# Nanobody designs against toxin CcdB

CcdB is a toxin from Enterobacterales that poisons DNA gyrase. The site on it spans strand and loop residues and a helix edge.

Target: MCFQFDVYRNPSDRTLEYQPYFMIIQHDFYDDLSTRLIVPLSYHNHLRGHSNAATPLVNIEFQTYFLNTANITHVETKKLNNKNYVCNLRSARSSVLAGIDALITNT

Starting nanobody: EVQLVESGGGLVQTGDSLRLSCAASGSLSSDSSMAWFRQAPGKQRELVARVSSDGTAYYADFAKVRFTISRDTAKQTVYLQMSSLRPEDTAVYYCAVDDYTGIYWGQGTQVTVSS

The two are predicted to dock like this:
């Protein structure tokens, strides 16, 4: 069972160097879907896209990452593996929502 | 706003034990991680150990055998029990808290291990 703001290690060897984690942004009300909307977490020194106004910073285990909201995508729920589970970033909820809102509405 | 106060540092002899304490004041997220870092003169600050809110601990290689990190969530306090101390452990030890949106640092406490 996965929940909103759950963070997983990125299992893809191809993108792991730039995006070590991803976070589920899909609300738990929609837990019967076969996919989950996610946002990649990218290393702070590998910035892609615009200023930090739309890319909030979060910390995991005393390292800083940014939410790459421009790369919202999805994963199949059945491919989420508990071995890759890291943490839940619910405490960053307002920052996550503000970053998505900034990208979508510019307000 | 979180403030961290370390205590328990001092001058000890090789082979001695020492227990560091760090208390957090202010509102601390229940999912915060707490950690100890150290910095010897002329070197970069390095992780000694960290502990998640559920008590899961991680140690740097040099600390795995001789040091134990623990936390008391009710008191918002993290401890570092150091045993079999060596002169190489001489450093300023810093308490740190990561609440996922910010990292808070203590002022540091000096640990000096004489031969």

Numbering runs sequentially along each chain, not by an antibody scheme. The site centers on target L57–T64 and N88–S95, with R9 nearby. At the start, nanobody S33, A35, F37, R50, A96, D98 and I103 surround target F62. Each design is compared with the current lead, initially this starting nanobody. All structures and binding effects here come from computation rather than measurement.

## I103F

In CDR3, I103 packs against target N59 and F62. With phenylalanine, the design ranks lower. It has no reliable pose, so crowding by the ring is only a guess.

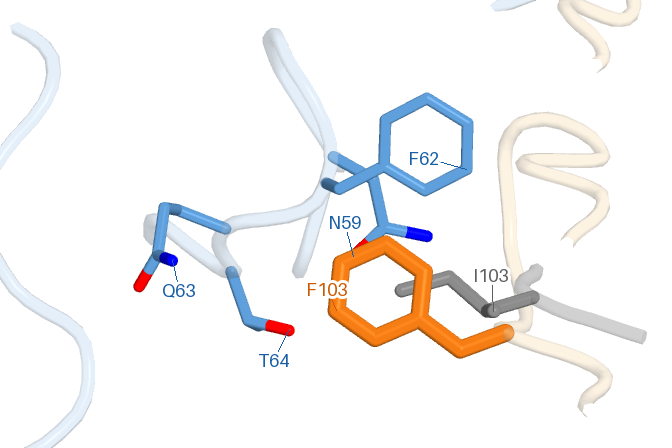
I103F near target N59, F62 and Q63, with the old side chain gray, the new one orange and target residues blue. Throughout, dashed lines are the polar contacts of just the one model drawn; the discussion ignores those that don't recur across predictions.

## D98F

D98, also in CDR3, rests on target N59 and F62 and hydrogen-bonds to the F62 backbone. Predicted binding is weaker after this swap. The pose is uncertain, but phenylalanine is bulkier and cannot make that side-chain bond.

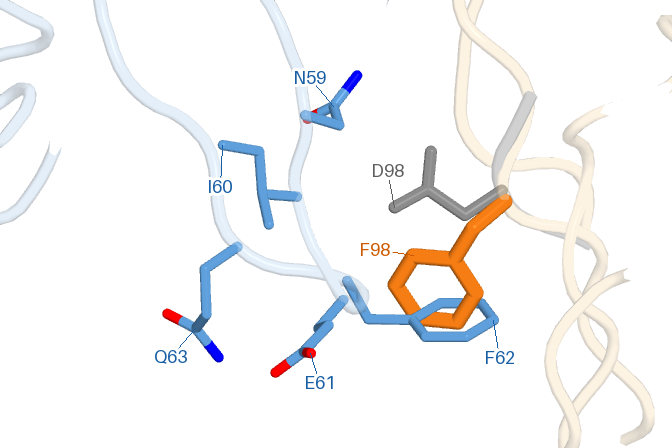
D98F, overlaid on the earlier pose, near target N59–Q63.

## D98N

The same aspartate, bonded to the target's F62 backbone, now becomes an amide. This is predicted to be beneficial, and the design becomes the current lead.

N98 bonds to the target backbone at both N59 and F62, probably because asparagine can donate as well as accept hydrogen bonds at aspartate's length. Nanobody D31 gains bonds to target S91, while Y100 loses its backbone pairing with target N59.

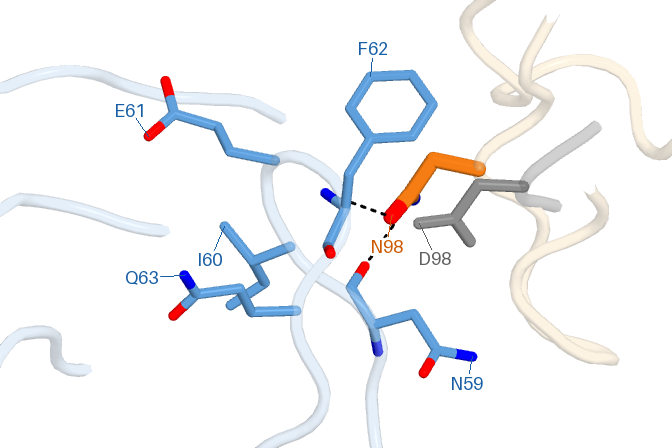
D98N beside target N59–Q63.

## S33L and Y100W

S33 in CDR1 only grazes target F62, and Y100 in CDR3 now lies against target S91 and A92. Together the swaps improve predicted binding, and both carry forward.

L33 packs on target E61 and F62. W100 extends to target S95, bonds to the S91 backbone and restores backbone pairing with N59, although nanobody D31 loses its S91 bonds. Fuller nonpolar packing plausibly helps, but neither swap can be credited alone.

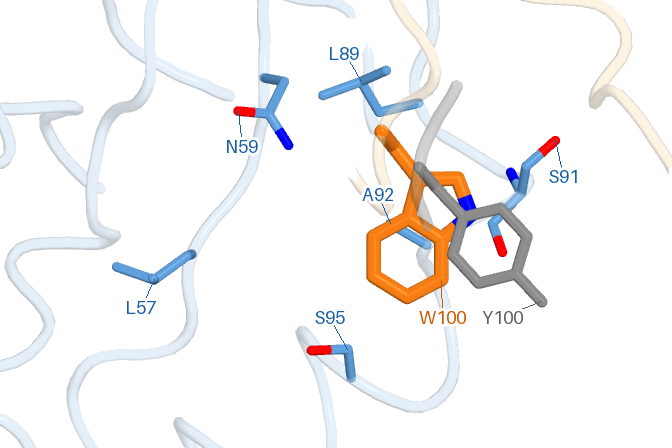
Y100W near target N59, S91, A92 and S95.

## D31M and V97I

D31 in CDR1 packs on target L89, while V97 in CDR3 just brushes target F62. The pair is predicted to be strongly damaging.

M31 contacts target C87 instead, I97 remains marginal, and nanobody W100 loses its bond to target S91. These small shifts do not readily explain so large a drop.

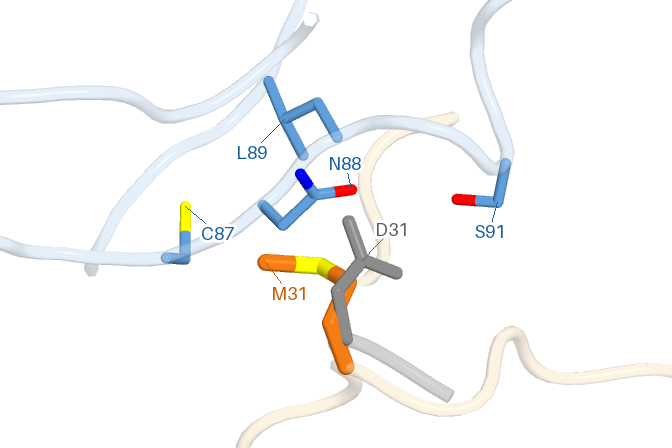
D31M near target C87, N88, L89 and S91.

## G102W and I103F

In CDR3, G102 scarcely meets target N59, and I103 packs on target N59, F62 and Q63. This design ranks far lower. No dependable pose emerges; adjacent aromatic rings may crowd the loop, or it may need glycine's flexibility.

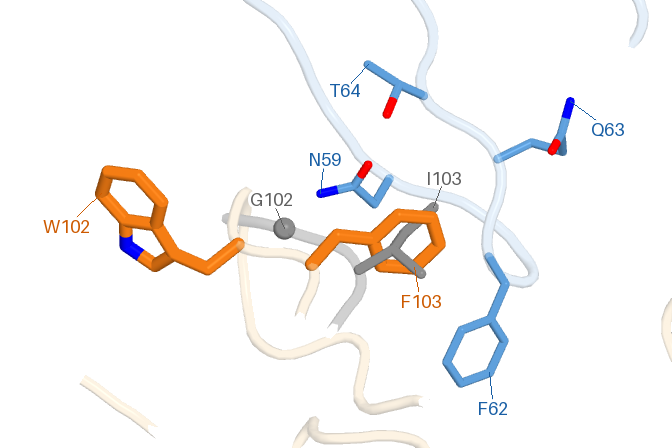
G102W and I103F near target N59 and F62–T64.

## N98E

N98 bonds to the target's N59 and F62 backbone and also packs on I60. Glutamate makes predicted binding much weaker.

E98 bonds to the target backbone at E61 and F62 instead, and nanobody W100 loses its backbone bonds to target N59. The longer, charged side chain seems to disturb the loop's fit along the strand.

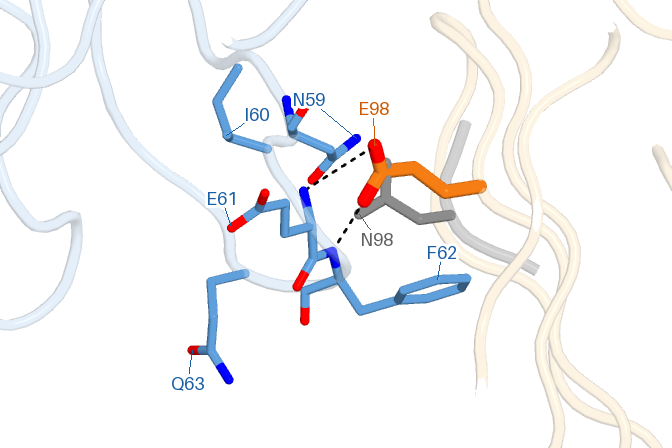
N98E beside target N59–Q63.

## D31S

Serine replaces D31, which leans on target L89. The swap is predicted to be neutral, and the current lead stays.

S31 only skims target C87–L89 and S91, and nanobody W100 loses its bond to the S91 backbone. Neither that bond nor the aspartate appears essential.

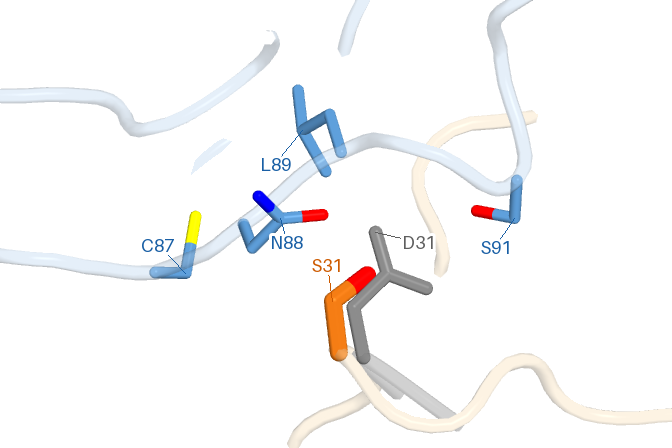
D31S near target C87–L89 and S91.

## D31H and V97L

These swaps replace D31, against target L89, and V97, at the fringe of target F62. Predicted binding is sharply reduced, and the pose is too uncertain to show why. Both designs that enlarge V97 fare badly while D31S is tolerated, which casts suspicion on position 97 without isolating it.

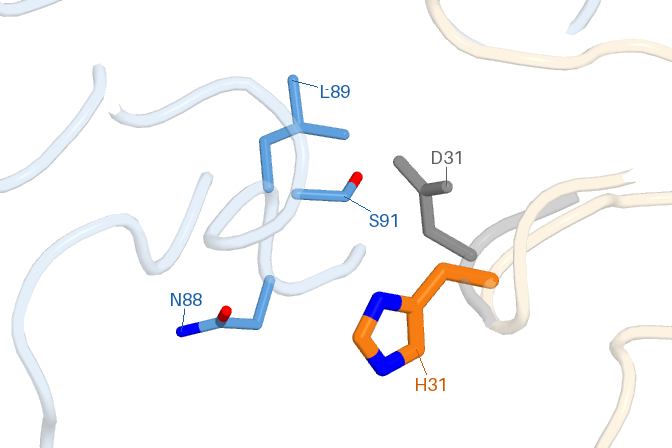
D31H near target N88, L89 and S91.

## D31E and S52T

D31 touches target L89, whereas S52 in CDR2 has no consistent target contact. The combination is predicted to be advantageous and becomes the current lead.

E31 keeps the L89 contact and hydrogen-bonds to target S91, while nanobody W100 gives up its own S91 bond. T52 still makes no lasting contact. Glutamate's extra reach is a plausible explanation, though an indirect effect of T52 remains possible.

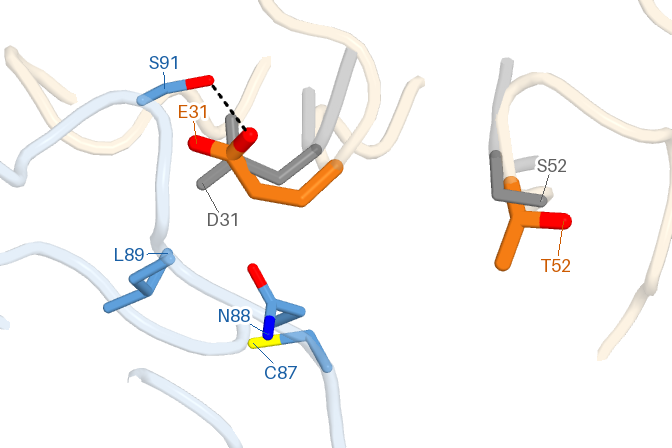
D31E and S52T, shown with target C87–L89 and S91.

## T101R

T101 in CDR3 makes only glancing contact with target N59. With arginine, predicted binding is stronger, and the swap is kept.

R101 hydrogen-bonds to N59 through its backbone. No salt bridge appears, so the gain may come from how the loop settles.

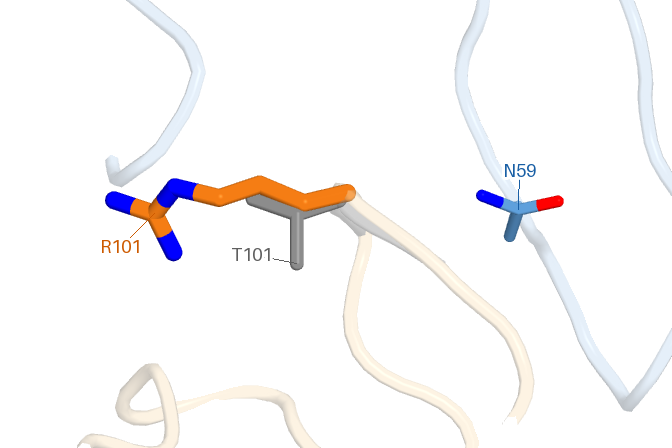
T101R beside target N59.

## L33P

L33 packs on target E61 and F62. Proline here is predicted to be severely deleterious.

P33 retains only F62, and nanobody E31 loses its contacts with target L89 and S91. Proline's shorter reach and constrained backbone probably reshape CDR1.

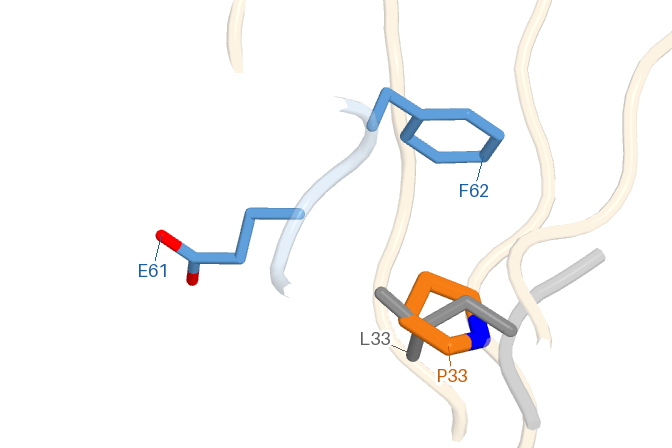
L33P beside target E61 and F62.

## N98Q and I103F

N98 bonds to the target's N59 and F62 backbone, and I103 lies against target N59, F62 and Q63. The double swap ranks far below the current lead.

Q98 adds a bond to the target's E61 backbone and F103 keeps isoleucine's partners, but nanobody R101 loses its bond to target N59. Extra contacts need not mean a better fit. As with N98E, length at 98 may displace the loop, though I103F already ranks lower alone.

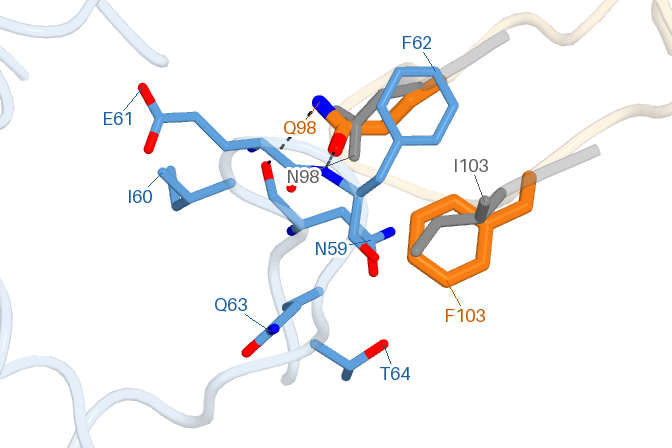
N98Q and I103F near target N59–T64.

## E31Q and L33V

E31 packs on target L89 and bonds to S91, while L33 covers target E61 and F62. Predicted binding is much weaker with these swaps.

Q31 barely reaches target N88 and S91, and V33 touches only F62. The losses resemble those of L33P, suggesting that reach at 33 matters, although either swap could be responsible.

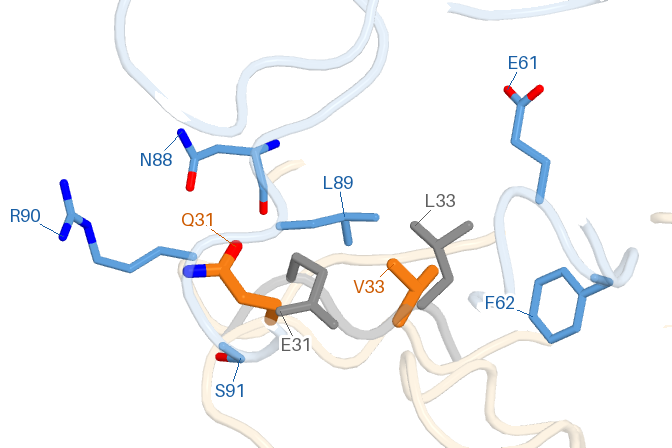
E31Q and L33V near target E61, F62 and N88–S91.

## R50K

R50 in CDR2 forms a salt bridge with target E61 but sits near the like charge of target R9. Lysine leaves predicted binding essentially unchanged, so the current lead keeps arginine.

K50 preserves the bridge without the close approach to R9. Either positive side chain seems to serve.

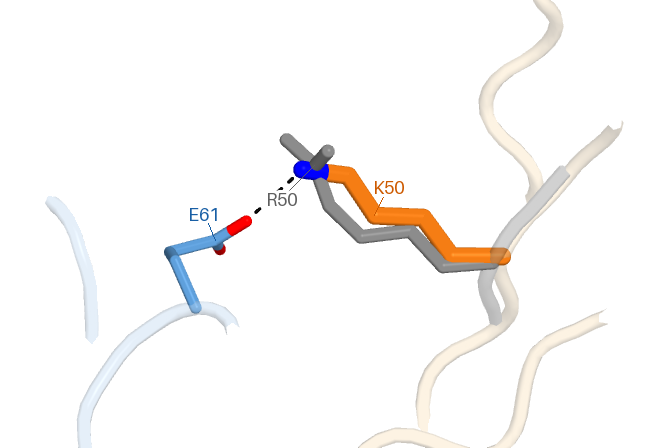
R50K beside target E61.

## R50W and I103L

R50 pairs with target E61, and I103 packs on target N59, F62 and Q63. Replacing both is predicted to be highly damaging. No trustworthy pose results; tryptophan cannot form the salt bridge, but leucine's different branching may also contribute.

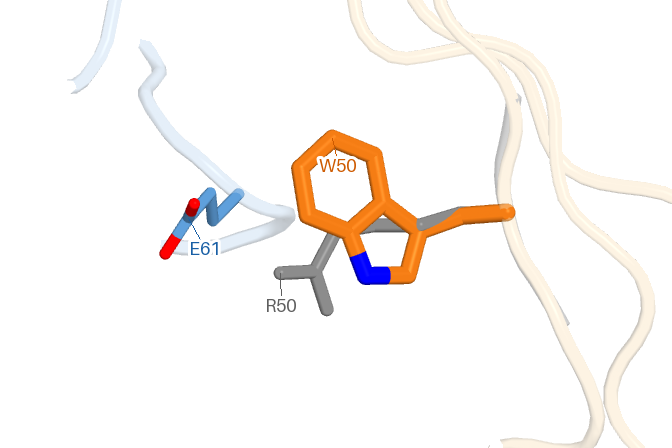
R50W, overlaid on the earlier pose, near target E61.

## What the predictions favor

The best design carries D31E, S33L, S52T, D98N, Y100W and T101R. It ranks far above the start, with a confidently modelled interface.

Final nanobody: EVQLVESGGGLVQTGDSLRLSCAASGSLSSESLMAWFRQAPGKQRELVARVTSDGTAYYADFAKVRFTISRDTAKQTVYLQMSSLRPEDTAVYYCAVNDWRGIYWGQGTQVTVSS

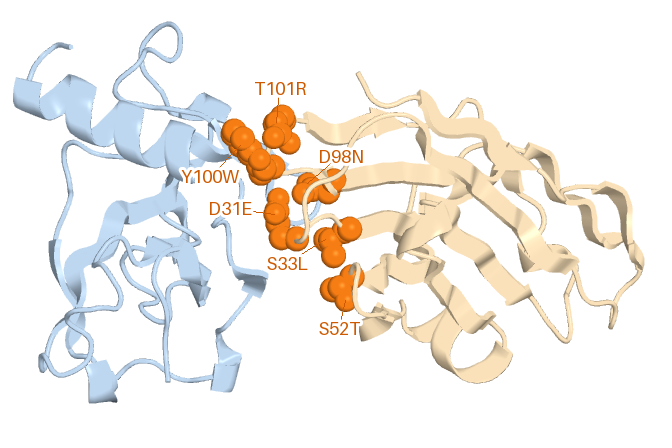
The whole final complex, with the target pale blue, the nanobody pale orange and changed side chains as orange spheres.

The predictions favor enclosing target F62 with nonpolar side chains, here nanobody L33, A35, F37, A96 and I103. Along the target's N59–F62 backbone they favor a short amide at nanobody position 98, with the backbones of W100 and R101 bonding to target N59.

Target E61 suits a positive partner, arginine or lysine, at nanobody position 50. The target's S91, A92 and S95 accommodate tryptophan at nanobody 100, and its L89 and S91 accommodate glutamate at 31, though support for both comes from paired swaps.

The predictions disfavor longer or aromatic residues at nanobody 98, phenylalanine at 103 and proline at 33. With less certainty, since these appear only in pairs, they also argue against valine at 33, tryptophan at 50 and added bulk at 97 or 102.